Reshaping a minibinder against a bacterial nuclease

The starting design was a 71-residue minibinder that laid its first and third helices against a largely helical patch on a nuclease from a Gammaproteobacteria bacterium. All structures and binding changes described here were computed, not measured.

The target sequence: MLAKSIYKIEAVKNIYSGDDLILLLDLGHDGLYRLTRCRLVGVDAPSTFNNDNEEAINLKNFVSKALNSSSDAYVEVSSYLNNSWLVTLYTKDKETQAYISLNQVLINNGYVFNKRPR

The starting binder: SEEEEKIERFFRRLVRRSIKDYGNGESYEEIKKKVTKRIDEFLKKNGLEDSEEAKKYKKNMKALLSVISSN

Here is the predicted structure of the unmutated complex.
Amino acid sequence: MLAKSIYKIEAVKNIYSGDDLILLLDLGHDGLYRLTRCRLVGVDAPSTFNNDNEEAINLKNFVSKALNSSSDAYVEVSSYLNNSWLVTLYTKDKETQAYISLNQVLINNGYVFNKRPR
Amino acid sequence: SEEEEKIERFFRRLVRRSIKDYGNGESYEEIKKKVTKRIDEFLKKNGLEDSEEAKKYKKNMKALLSVISSN
Repeated sequence: MLAKSIYKIEAVKNIYSGDDLILLLDLGHDGLYRLTRCRLVGVDAPSTFNNDNEEAINLKNFVSKALNSSSDAYVEVSSYLNNSWLVTLYTKDKETQAYISLNQVLINNGYVFNKRPR
Repeated sequence: SEEEEKIERFFRRLVRRSIKDYGNGESYEEIKKKVTKRIDEFLKKNGLEDSEEAKKYKKNMKALLSVISSN
């Protein structure tokens, strides 16, 4: 049985929305990094397309700040698609040393497919 | 149910506000204080202190605060 693919986040390159971002990932082969577009599995974030959606911008900023404030963040890859990888983001709580699934936090707080009110 | 919809709307608004406040630079302590007060007031006003639905949302909000506290 193969272990799931887990990669350290070396840098956050771009964030387009709360669930769509470009990460520099450490592939674990000394100096081998991949600039990778990532989508958060299970998460449905509102679009930032026109910069008019305050909630979308606020969520984008939240995700950016959460990843940049943690020195020990990882992705776990569920699918390696041609245009993006489907991932779960983990950040580490510095006080408890526990890893927190950012995906699950967002899912539990309503950023999921088929639950958006009109 | 109407009760479940009321609970959902309250917590959805609270989540959105907390995410906004965090992105705007408010501290964990400021956000935690506001969130705790608003939840307590909402639960007391509506008699929902023992509601399992409200407890579920309260747990989810605590996890959101944990992300914020990891600054």

At the center of the patch was the target's Phe62, surrounded by Ile19 and Tyr22 from the binder's first helix and Leu64, Val67 and Ile68 from its third. Further out, the binder's Arg16 and Lys20 formed salt bridges with the target's Glu55 and Glu54, respectively.

The first variant combined Arg12→Lys, Arg16→Met, Tyr22→Met and Leu64→Ile. Arg12 had no lasting partner, while Arg16 paired with target Glu55, Tyr22 lay against target Phe62 and Lys65, and Leu64 against target Phe62 and Val105. Were the binder to take on these mutations, the predicted result would be a large loss of binding. The variant could not be placed reliably on the target, so its contacts were unknown. Losing a charge pair while reshaping two neighbors of Phe62 may have been too disruptive.

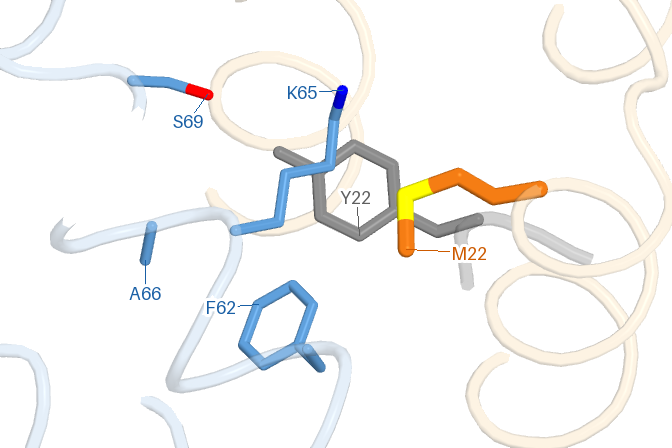
Tyr22→Met near target Phe62 and Lys65, with the old side chain in gray, the new one in orange and target residues in blue. These views use one predicted model apiece and draw its polar contacts as dashes; only those that persist from model to model count as bonds in the text.

Another variant of the starting design carried Lys20→Gln, Tyr22→Ala, Ala63→Ser and Leu64→Tyr. Lys20 had paired with target Glu54, Ala63 had grazed target Val105, and the other two had flanked target Phe62. Taken together, the mutations appeared to strongly disfavor binding in the prediction. No dependable arrangement emerged. Alanine could have left a gap beside Phe62, or tyrosine could have crowded it.

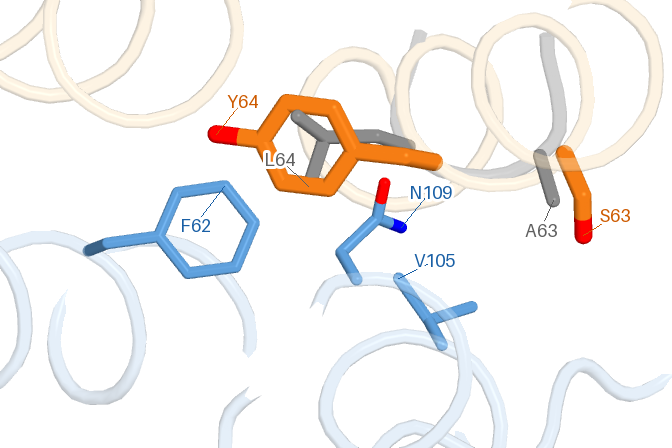
Leu64→Tyr and Ala63→Ser, overlaid on the earlier design's pose beside target Phe62, Val105 and Asn109.

Arg12→Ile alone replaced a first-helix side chain that had no regular contact with the target. In this binder, it did not appreciably alter predicted binding, and it was not kept. Ile12 rested on target Pro117, the binder's Glu8 paired with target Lys115, and its Arg16 hydrogen-bonded to the backbone of target Arg118. Contacts with this tail of the target seemed to add little.

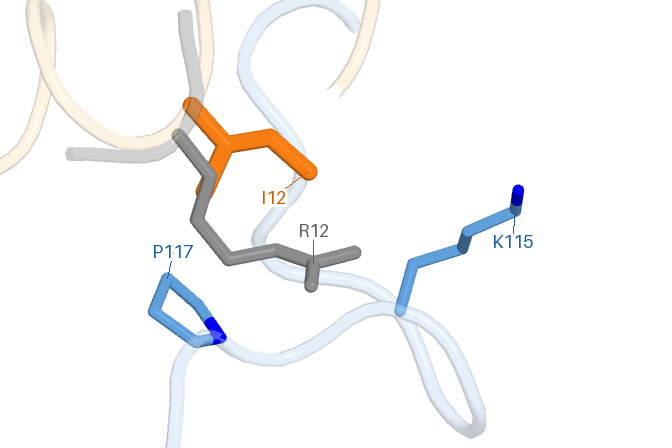
Arg12→Ile beside target Lys115 and Pro117.

Next came Val15→Ala, Asn60→Thr, Ser66→His and Asn71→Leu. Val15 had leaned on target Asn109, Asn60 had hydrogen-bonded to target Asn108 and Asn109, and the other two had only skimmed the surface. Carrying these mutations, the binder was expected to be far weaker than the starting design. His66 gained a hydrogen bond to target Asp93 and Leu71 reached target Ala66 and Ser69, but Thr60 lost the asparagine's hydrogen bonds. The gains at the rim perhaps could not offset that loss or the smaller side chain at position 15.

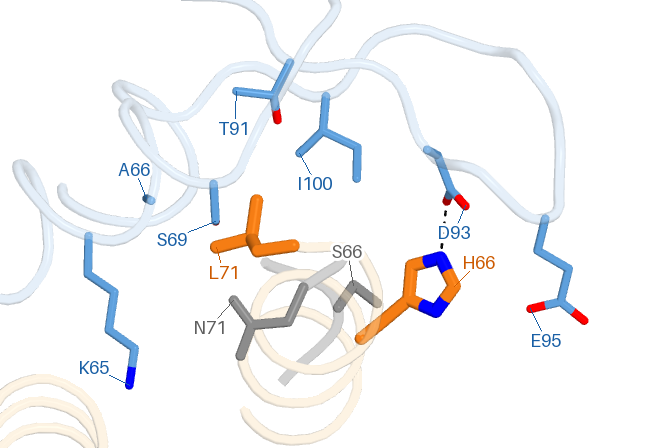
Asn71→Leu and Ser66→His with target Ala66, Ser69, Asp93 and Glu95.

Arg12→Val and Arg16→Lys changed the unengaged arginine and the one paired with target Glu55. Their modelled effect was to leave target engagement comparable to that of the starting design, which remained the best design so far. Lys16 preserved the salt bridge and Val12 touched target Arg118, suggesting that either positive side chain could serve at position 16.

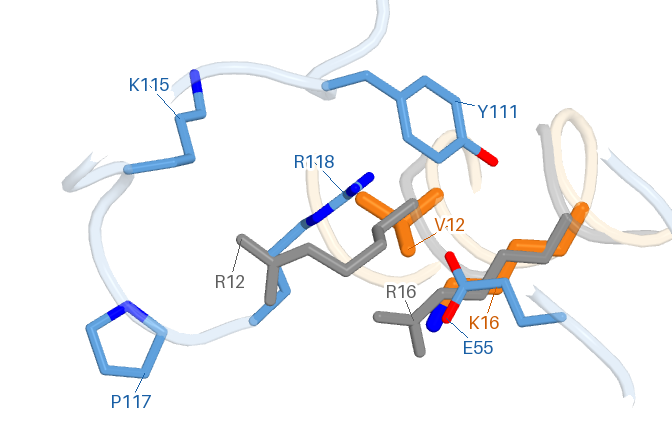
Arg16→Lys and Arg12→Val near target Glu55, Pro117 and Arg118.

The following variant brought Arg12→Leu, Ile19→Val, Ser69→Thr and Asn71→Ser. Of these binder residues only Ile19 had been well embedded, among target Asn58, Leu59, Phe62 and Tyr111. The set was predicted to weaken binding sharply, and it yielded no trustworthy complex. Shortening position 19 may have loosened the hydrophobic center, although that mutation was never tested alone.

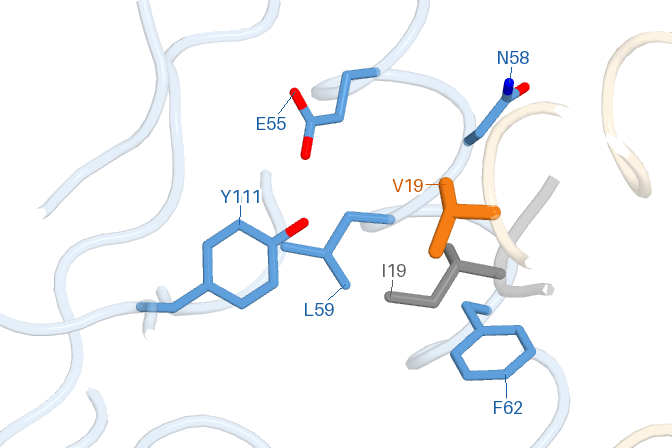
Ile19→Val among target Asn58, Leu59, Phe62 and Tyr111.

Lys32→Ser was paired with Val67→Leu. Lys32 sat on the second helix without a steady partner, whereas Val67 touched target Phe62, Leu102 and Val105. With the pair in place, the computed result was an improvement in binding, and this became the best design so far. Leu67 kept the same neighbors, Ser32 stayed unengaged, and the binder's Val15 now reached target Tyr111. The longer leucine plausibly filled the hydrophobic hollow better, though a contribution from Ser32 could not be excluded.

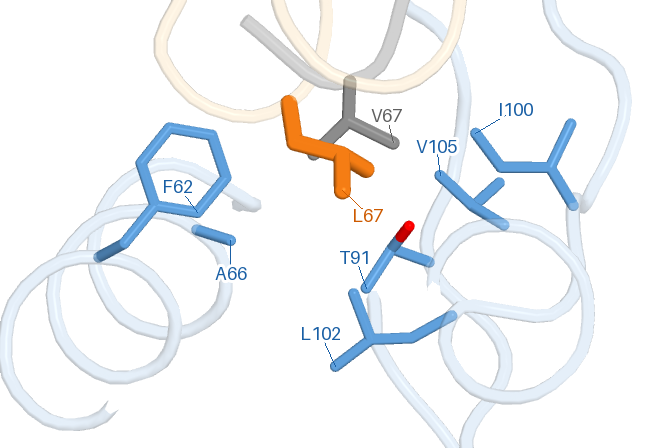
Val67→Leu against target Phe62, Leu102 and Val105.

Onto that design went Lys20→Leu and Ala63→Pro. Here Lys20 only brushed target Glu54 and Asn58, while Ala63 sat against target Val105. Together, the mutations appeared to disfavor modelled binding heavily. Leu20 lay on Glu54, Pro63 hardly met Val105, and the binder's Leu67 lost touch with target Leu102. Proline cannot donate the backbone hydrogen bond a helix relies on, so strain in the third helix was a likely contributor.

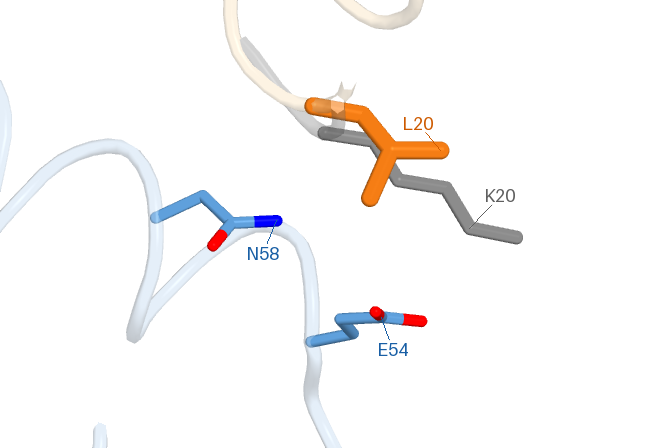
Lys20→Leu beside target Glu54 and Asn58.

Tyr22→Phe and Leu67→Lys altered two residues that both rested on target Phe62. In this binder, they greatly reduced predicted binding. The binder adopted a different position, in which neither new side chain held on to the target. Burying a lysine's charge among hydrophobic residues is costly, which could explain the move.

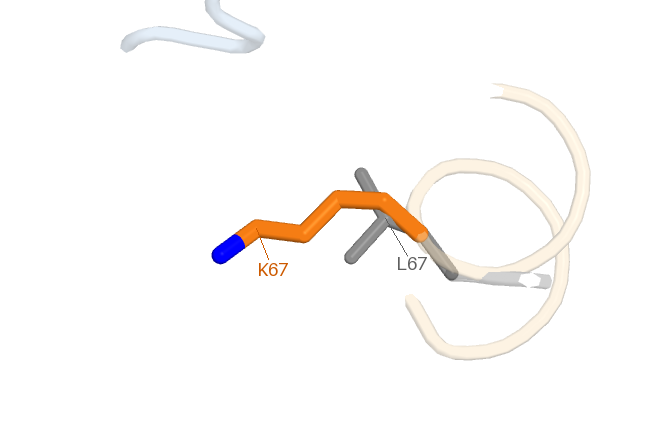
Leu67→Lys, with the old binder overlaid on the variant's pose and no target residue near enough to draw.

Tyr22→Trp enlarged the ring lying on target Phe62 and Lys65. Carrying it, the binder was predicted to be weaker than the best design so far. Trp22 kept both neighbors and made a backbone hydrogen bond to Lys65, while contacts shifted elsewhere, with the binder's Val15 leaving target Tyr111. The bulkier ring may have nudged the helix, but the local contacts did not explain the decline.

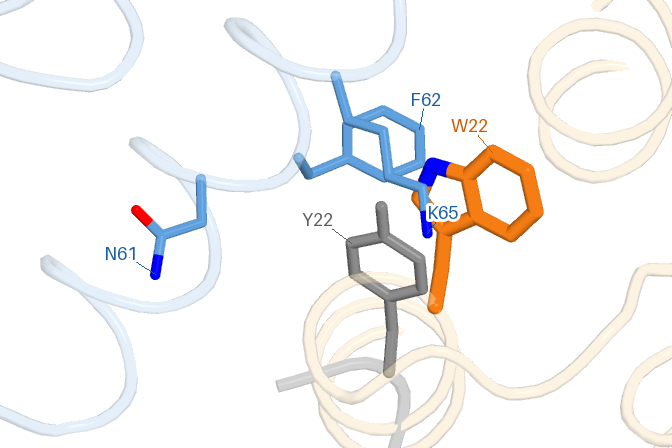
Tyr22→Trp next to target Asn61, Phe62 and Lys65.

Asn60→Tyr changed a third-helix residue that touched target Asn108 and hydrogen-bonded to its backbone. The computed effect was improved target engagement, and the variant became the best design so far. Tyr60 gave up that bond but still lay against Asn108 and kept its own backbone hydrogen bond to target Asn109, which the binder's Arg12 now touched too. Since threonine had also lost the bond to Asn108, in a variant that fared badly, the broad ring may have supplied packing that a small side chain could not.

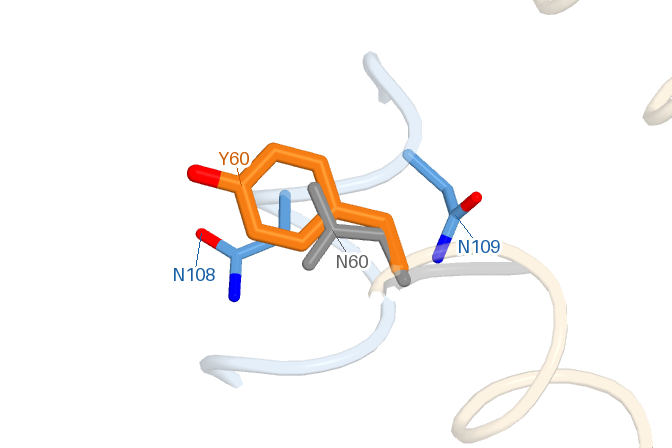
Asn60→Tyr beside target Asn108 and Asn109.

With Tyr60 in place, Leu67→Met and Ile68→Lys were tried. Leu67 had occupied the hollow formed by target Phe62, Leu102 and Val105, and Ile68 had touched target Phe62 and Lys65. The pair was predicted to weaken binding severely, and the binder found no convincing seat. Lysine at position 68 would put a charge beside both a hydrophobic ring and another lysine, a plausible cause, though the flexible methionine might have shared the blame.

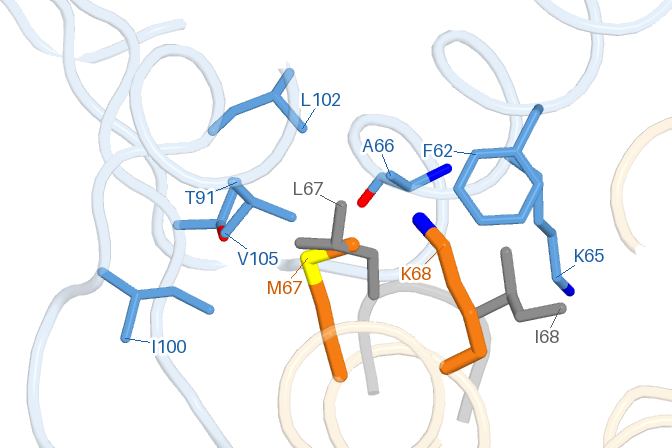
Leu67→Met and Ile68→Lys, overlaid on the earlier design's pose near target Phe62, Lys65, Leu102 and Val105.

Another variant joined Arg12→Leu with Tyr22→Phe. By now Arg12 touched target Asn109 and Gly110, while Tyr22 still lay on target Phe62 and Lys65. Were the binder to adopt both, the expected result would be a steep loss of binding. There was no reliable structure to explain it. Each mutation had already appeared in a variant that fared poorly, but neither was tested alone.

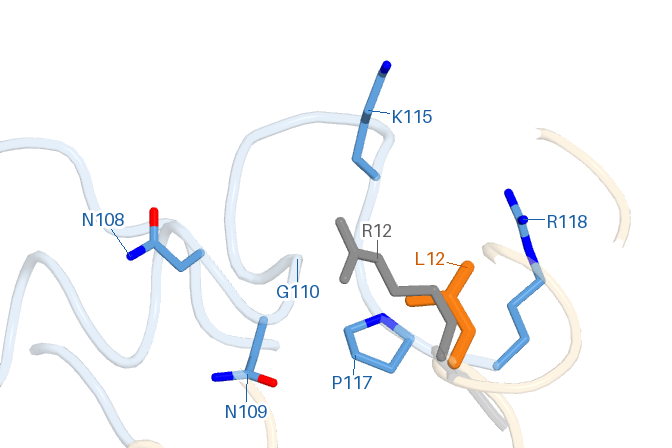
Arg12→Leu, overlaid on the earlier design's pose near target Asn109, Gly110 and Pro117.

Arg16→Asn and Tyr22→Trp replaced the salt-bridge partner of target Glu55 and the ring beside target Phe62. Taken as a pair, they appeared to disfavor binding strongly in the computation. Asn16 offered Glu55 a hydrogen bond but no charge, Trp22 spread onto target Ala66, and the binder's Arg12 and Leu64 both slipped off target Asn109. Tryptophan alone had cost less in an earlier design, hinting that losing the arginine added to the damage.

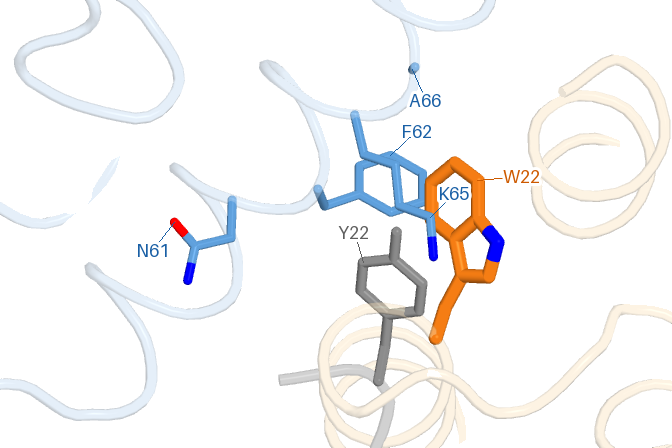
Tyr22→Trp with target Phe62, Lys65 and Ala66.

Ile19→Leu, Leu67→Tyr, Ile68→Leu and Ser70→Asp came as a group. The first three positions all bordered target Phe62, and Ser70, just past the third helix, had faint contact with target Lys94. In this binder, the group boosted predicted binding, making a new best design so far. Tyr67 kept the leucine's neighbors, extended to target Ala66 and Ile100, and hydrogen-bonded to target Thr91. Asp70 formed a salt bridge with target Lys65, and both new leucines stayed on Phe62, though the binder's Tyr22 came off it. A fuller hollow and a new charge pair were reasonable explanations, but no single mutation could be credited.

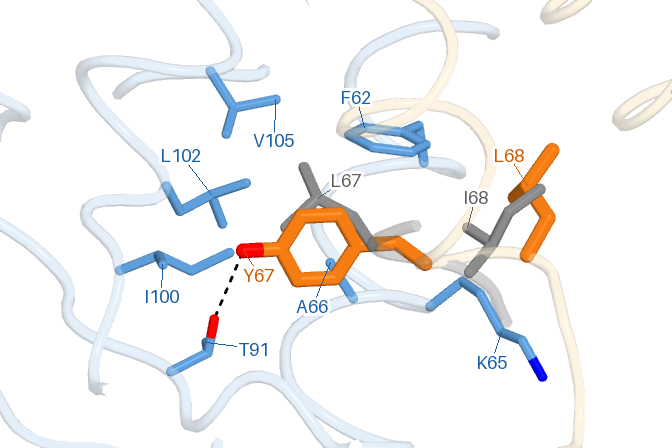
Leu67→Tyr and Ile68→Leu among target Phe62, Ala66, Thr91, Ile100, Leu102 and Val105.

On that design, Leu68→Glu swapped out a side chain resting on target Phe62. Carrying it, the binder was predicted to be much weaker than the best design so far, and its placement became uncertain. As with lysine at this position, the likely problem was a charge where the target presented a hydrophobic face.

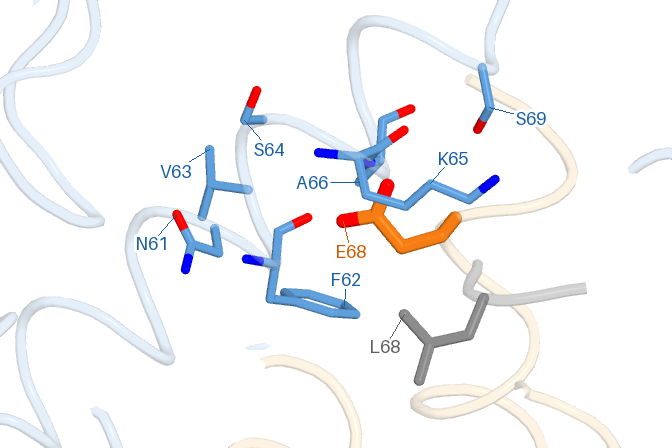
Leu68→Glu, overlaid on the earlier design's pose near target Phe62, Lys65 and Ala66.

The best design overall carried Ile19→Leu, Lys32→Ser, Asn60→Tyr, Val67→Tyr, Ile68→Leu and Ser70→Asp. It was predicted to bind far better than the start, with a confidently modelled interface.

Its sequence: SEEEEKIERFFRRLVRRSLKDYGNGESYEEISKKVTKRIDEFLKKNGLEDSEEAKKYKKYMKALLSYLSDN

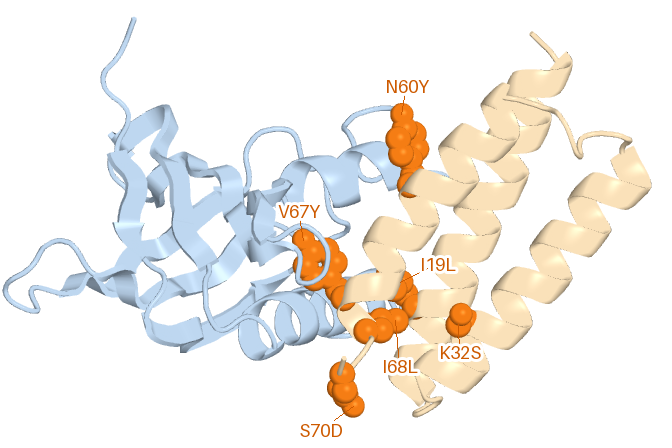
The whole final complex, with the target in pale blue, the binder in pale orange and side chains that differ from the start as orange spheres.

Above all, the predictions favored a hydrophobic collar around the target's Phe62, built from leucine or isoleucine at binder positions 19 and 68, leucine at 64 and a large uncharged residue at 67. Tyrosine seemed to suit that last spot, covering the hollow and hydrogen-bonding to target Thr91. The predictions also favored tyrosine at binder position 60, against target Asn108, and tyrosine over tryptophan at 22. Around the edge, the best design had Val15 on target Asn109 and Tyr111, a positive residue at 16 near target Glu55, and a negative one at 70 facing target Lys65.

The predictions went against variants with a charge at binder position 67 or 68, a proline in the third helix, or a smaller side chain at 15, 19 or 22, although of these only glutamate at 68 was tested alone. Extra contacts with the target's tail brought no clear predicted gain.